User: The target is the archaeal large ribosomal subunit protein eL33: MKGIILNYARGKHNQRNHHMLIEIEGVKSREEASRFIGRKVIWKSKTGKKIMGKIVKPHGEKGVVRARFDIGLPGQALGDEVLIR
The starting binder is this nanobody: EVQLVESGGGLVQPGGSLRLSCAASGFTFSSYVMSWVRQAPGKGLEWVSYIGGYSGVTNYADSVKGRFTISRDNSKNTLYLQMNSLRAEDTASYYCARKSFSSGGYDVWGQGTLVTVSS
Where do they meet?

Expert: Mostly along the target's strands. With each chain numbered sequentially, binder V33 in CDR1 rests on target I4. CDR2 covers target L6 and hydrogen-bonds to N7 and E23, while CDR3 lies across target K2 to I4 and reaches G79 and E81. Every structure and binding verdict here comes from computation, not experiment.

User: What does the swap Y50->H do to the binder?

Expert: It is predicted to stabilize the complex and becomes the current lead. In CDR2, Y50 hydrogen-bonds to the backbones of target L6 and G79 and also touches L78. Histidine keeps only the bond and packing with L6, but binder V33, N59 and K99 gain contact with target L6, N7 and G79, respectively. The smaller ring may let its neighbours settle closer.

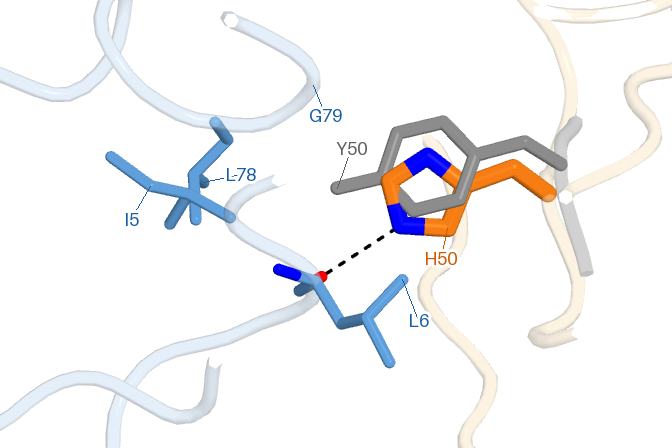
Y50->H is shown with the old side chain in gray, the new in orange, and target I5, L6, L78 and G79 in blue. Dashes in these pictures mark polar contacts in a single prediction; the text counts only contacts that most of the models share.

User: And G53->Y?

Expert: That scores far below the current lead. Tyrosine keeps this CDR2 position's backbone bond to target E23 and adds bonds to the backbones of I24 and G26. However, binder K99 leaves target G79, and binder S102 loses its backbone bond to target K2. Accommodating the ring may cost CDR3 its fit.

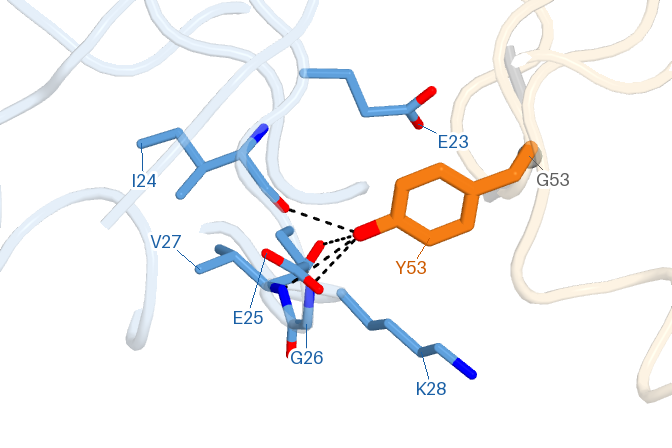
G53->Y appears beside the target stretch from E23 to K28.

User: What about S31->F?

Expert: It is predicted to be tolerated, with no real change, so the lead keeps serine. Either side chain at this CDR1 position only grazes target E23, and the ring finds no new surface to cover.

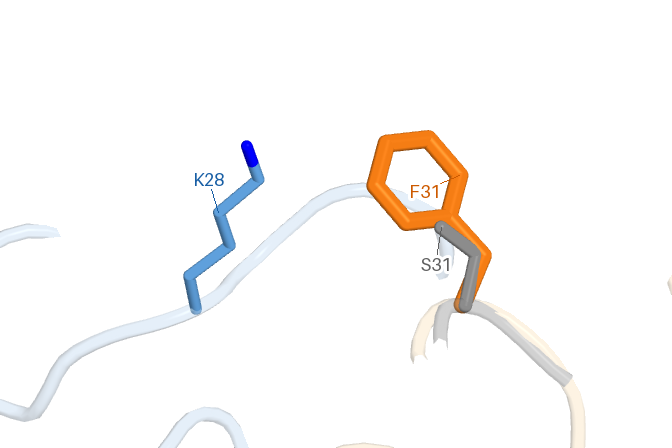
S31->F is shown with target K28.

User: How does G53->P + S55->G fare?

Expert: It is far less likely to bind, by the model. In the lead, both CDR2 residues hydrogen-bond to target E23, and binder S55 touches target V64. The variant cannot be placed reliably. Proline may distort the turn while glycine removes a hydroxyl, but their effects cannot be separated.

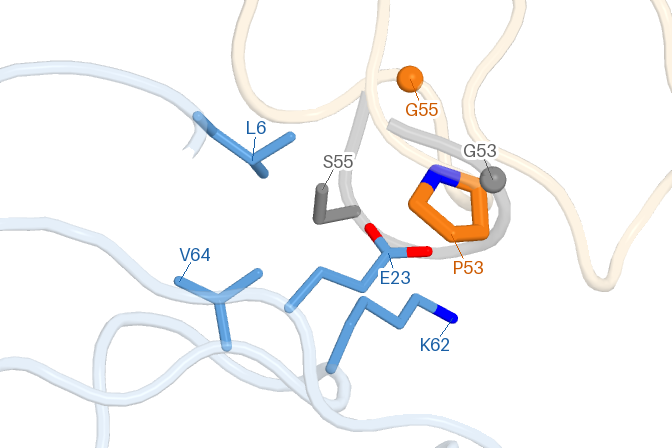
G53->P + S55->G is laid onto the earlier pose, near target L6, E23, K62 and V64.

User: What happens with Y54->F + S100->I?

Expert: The pair comes out far behind in the prediction. Locally little changes: binder F54 still leans on target K28, and I100 in CDR3, like serine, hardly reaches target I4. Yet CDR3 loses its backbone bonds to target K2 and E81 and its packing on G79. Branched isoleucine might reshape that loop, though neither swap is tested alone.

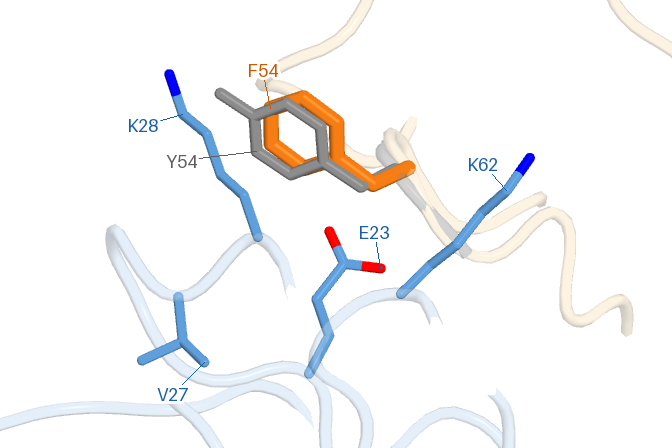
Y54->F is drawn among target E23, V27, K28 and K62.

User: And H50->F + S102->Y?

Expert: This step is predicted to destabilize the complex. Binder F50 covers target L6, L78 and G79 but cannot make histidine's hydrogen bond, and binder N59 bonds to the L6 backbone instead. The packing of binder V33 on target L6 and binder N59 on target N7 disappears. In CDR3, Y102 trades the backbone bond to target K2 for a bond to E25. Either swap could be responsible.

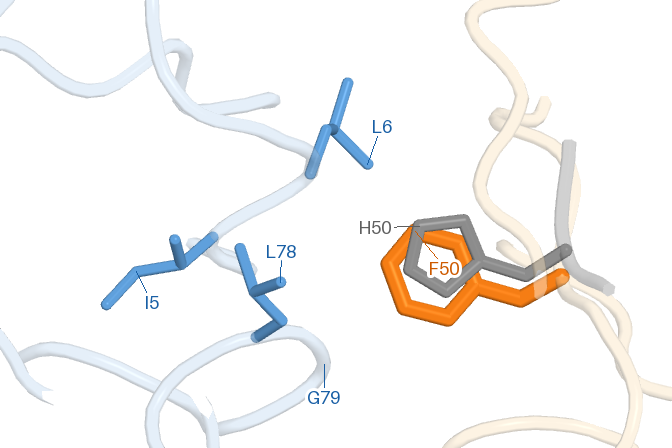
H50->F faces target I5, L6, L78 and G79.

User: What does V33->T + T58->H give?

Expert: It scores below the current lead. Binder H58 retains the backbone bond to target N7. In CDR1, T33 gives up valine's packing on target I4 and L6 and bonds to E23, while binder S55 loses its own bond there. A hydroxyl may suit this nonpolar patch poorly, although H58 could contribute.

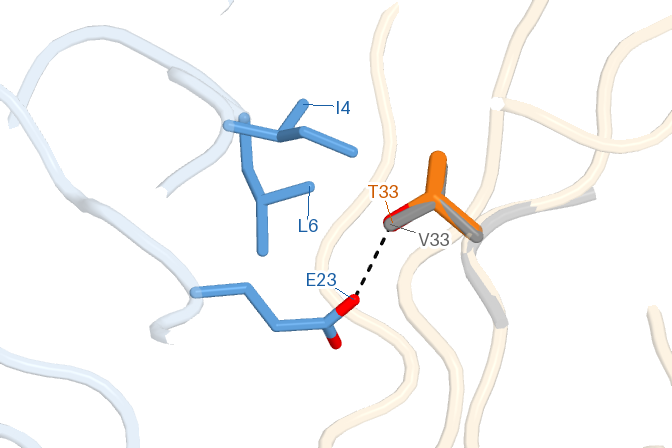
V33->T is shown against target I4, L6 and E23.

User: How about S100->D + G104->F?

Expert: That is predicted to be severely damaging, and no dependable binding arrangement emerges. In the lead's CDR3, S100 skims target I4 and the G104 backbone bonds to target E81. A new negative charge near that glutamate could be unfavorable, as could a bulky ring replacing flexible glycine.

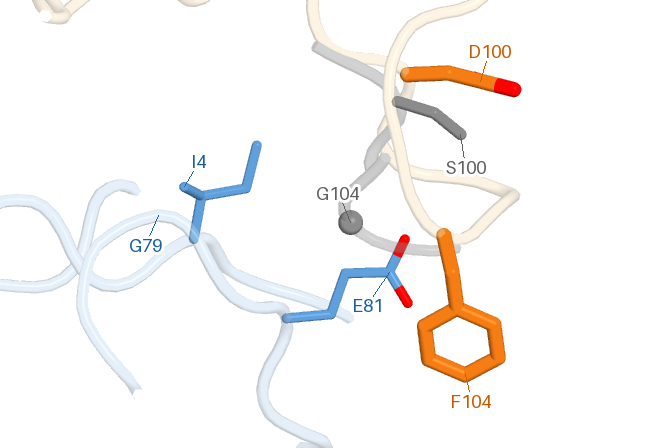
S100->D + G104->F appears with target I4, G79 and E81.

User: And S31->A + S55->R?

Expert: It falls far behind in the prediction, with no trustworthy placement. Binder S31 is peripheral and accepts phenylalanine, so suspicion falls on S55, which sits against target E23 and V64. Arginine could pair with a glutamate in principle, but it may be too long for this spot.

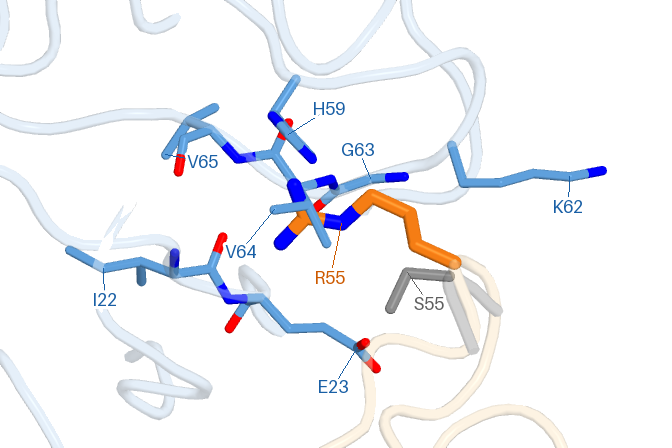
S55->R is overlaid on the earlier pose, near target E23, H59, K62 and V64.

User: What comes of S103->K + G104->Y?

Expert: The variant is less likely to bind, by the model. Binder K103 only brushes target E81, as serine does, so no salt bridge forms. Binder Y104 reaches target K46 but forfeits glycine's backbone bond to target E81, and CDR3 also loses contacts with target K2 and G79. The new packing apparently does not compensate.

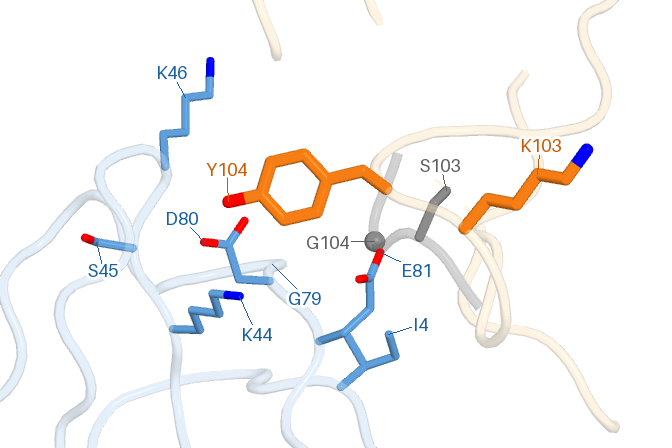
S103->K + G104->Y is drawn near target I4, K46, G79 and E81.

User: What about Y54->R + V57->I?

Expert: This pair comes out ahead in the prediction, and both CDR2 swaps join the current lead. Isoleucine keeps valine's contacts with target L6 and L21 and extends to V64, which binder S55 releases. Binder R54 lies against target K28 as tyrosine does, despite their like charges, and binder K99 stops packing on target G79. Fuller hydrophobic coverage by I57 is a plausible explanation, but the step does not isolate it.

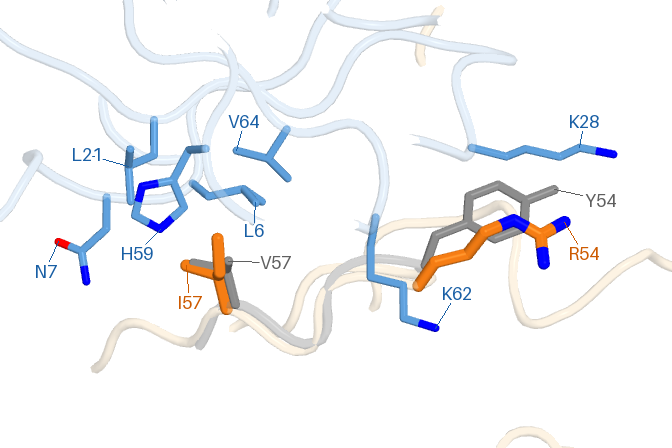
Y54->R + V57->I is shown with target L6, L21, K28 and V64.

User: And T58->D + S102->E?

Expert: It is predicted to be advantageous, so the lead takes both. Binder positions 58 and 102 keep their backbone bonds to target N7 and K2, respectively. Binder K99 regains its packing on target G79, while binder S55 loses its bond to target E23. The acids may complement the target's many basic residues, but no new salt bridge appears, and the contacts do not clearly explain the gain.

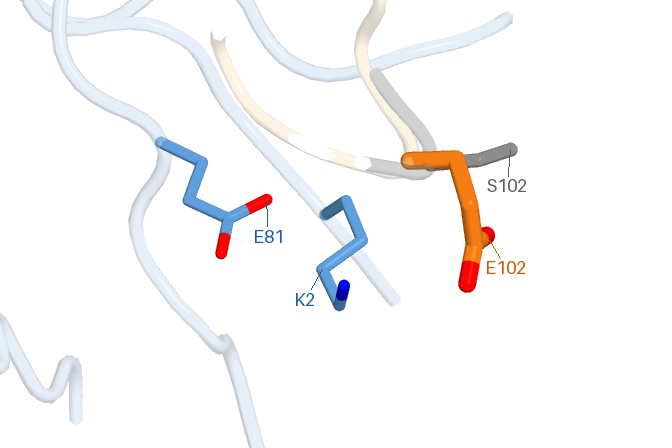
S102->E appears with target K2 and E81.

User: How does K99->T fare?

Expert: It is predicted to destabilize the complex greatly. In CDR3, lysine lies along target I4 and G79 and hydrogen-bonds to the G79 backbone. Threonine makes no lasting contact, the binder shifts, and its F101 loses touch with target E23. Lysine's long reach and polar tip seem to hold the loop in position.

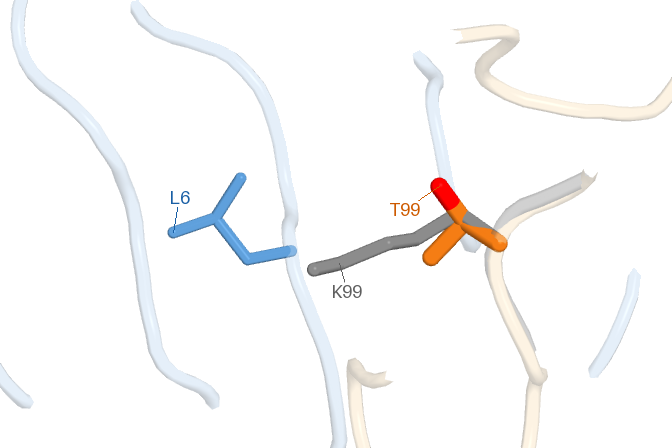
K99->T is shown near target L6, with the old binder laid onto the new pose.

User: What does G52->A + G104->I do?

Expert: It scores far below the current lead. In CDR2, alanine presses on target L6, which glycine scarcely meets, but binder V33 loses that contact. Binder I104 drops the backbone bond to target E81, and CDR3 packing on target G79 and E23 goes too. Added bulk at either glycine may disturb the fit.

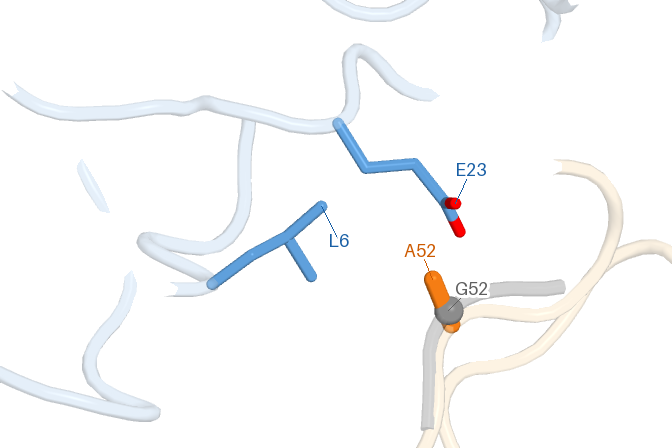
G52->A is drawn beside target L6 and E23.

User: And H50->Y + R54->Y?

Expert: Restoring both tyrosines comes out behind in the prediction. Binder Y50 recovers target L78 and G79, while binder Y54 removes the like-charge pairing with target K28 and adds K62. However, binder I57, N59 and F101 lose packing on target L21, N7 and E23, respectively. This fits the earlier preference for histidine, leaving arginine's own value unsettled.

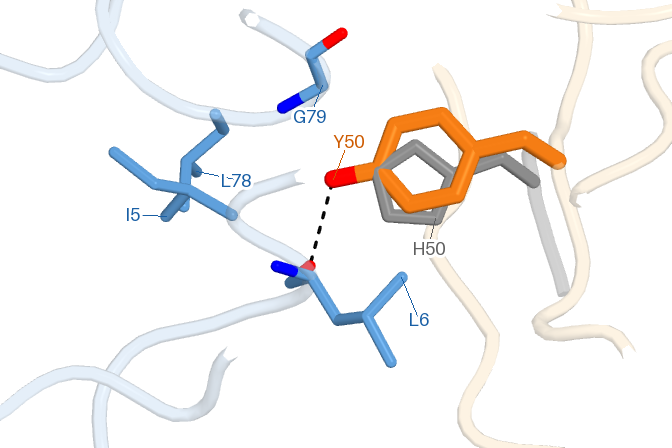
H50->Y is shown next to target I5, L6, L78 and G79.

User: What happens with Y32->N + I57->G?

Expert: Binding becomes much less likely, by the model, and the binder's position is uncertain. Glycine removes the side chain covering target L6, L21 and V64, a plausible cost. Binder Y32 hardly touches target E23, but it might support the shape of CDR1.

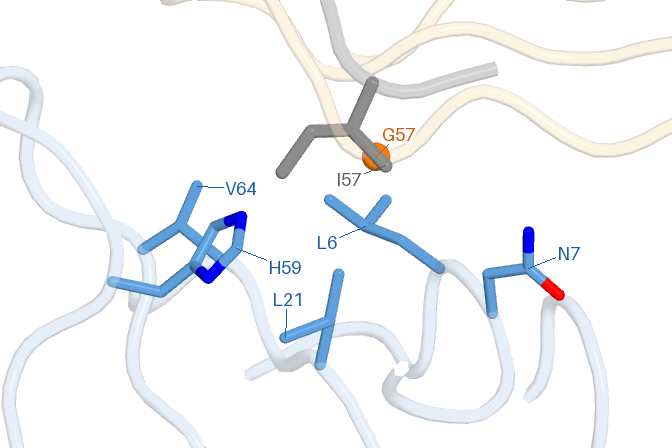
I57->G appears among target L6, N7, L21, H59 and V64.

User: How about G52->P?

Expert: Proline is predicted to be highly damaging. Binder G52 makes only glancing contact with target L6 and E23, yet the variant has no convincing docked structure. CDR2 probably needs the room or backbone freedom that glycine provides.

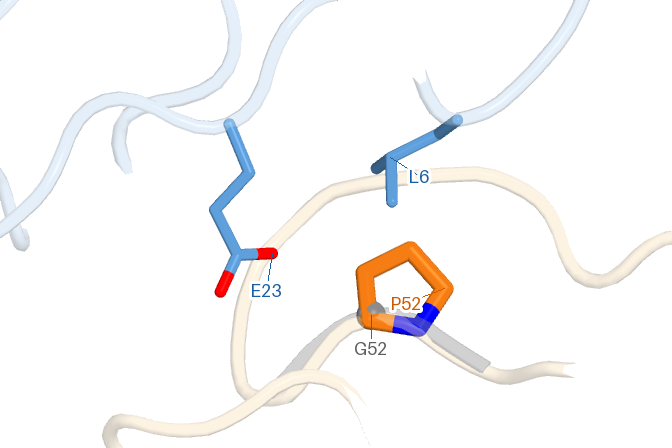
G52->P is superimposed on the earlier pose, beside target L6 and E23.

User: And V33->T + D58->P?

Expert: This step scores far below the current lead and yields no reliable pose. Threonine adds polarity where binder V33 meets target I4 and L6. Proline restricts the backbone and removes its amide hydrogen where binder D58 bonds to target N7. Both may contribute.

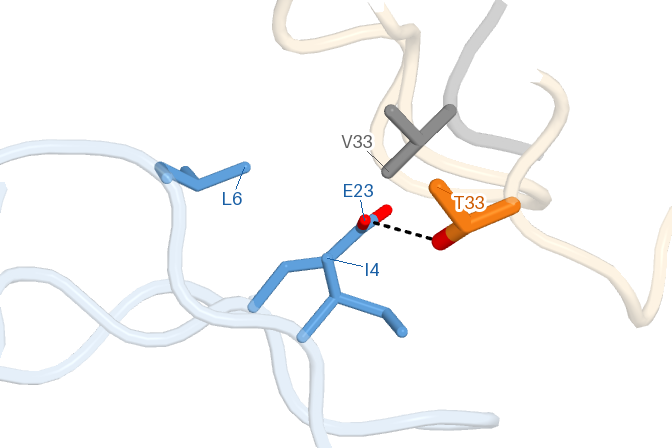
V33->T is drawn with target I4, L6 and E23.

User: Which design is best overall?

Expert: The one carrying Y50->H + Y54->R + V57->I + T58->D + S102->E, which scores far above the start and has a confidently predicted interface.
Its sequence is: EVQLVESGGGLVQPGGSLRLSCAASGFTFSSYVMSWVRQAPGKGLEWVSHIGGRSGIDNYADSVKGRFTISRDNSKNTLYLQMNSLRAEDTASYYCARKSFESGGYDVWGQGTLVTVSS

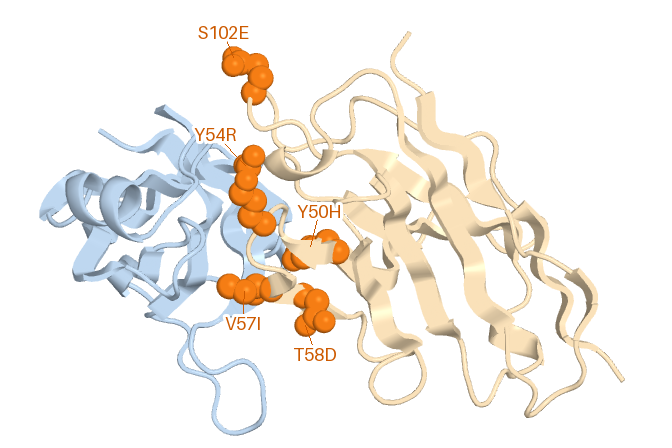
The whole final complex shows the target in pale blue and the binder in pale orange, with side chains that differ from the start as orange spheres.

User: So what does this target want from a binder?

Expert: The predictions favor nonpolar cover for its strands: binder V33 on target I4 and L6, binder I57 on target L6, L21 and V64, and the ring of binder F101 across target K2 to I4, E23 and E25. They also favor side chains that bond to the target's backbone, with a compact histidine at binder 50 for target L6 and a long lysine at binder 99 for target G79.

The binder's own backbone at 53, 58, 102 and 104 bonds to target E23, N7, K2 and E81, respectively. Acidic side chains at binder 58 and 102 are favored as a pair, and R54 is supported only alongside I57.

The predictions argue against shortening binder K99, putting proline in CDR2, or enlarging the binder's glycines at 52, 53 and 104. Threonine at 33 and arginine at 55 also look unfavorable, though that evidence, like that for 104, comes from paired swaps. Extra contact from a large ring tends not to pay when the rest of the interface loosens.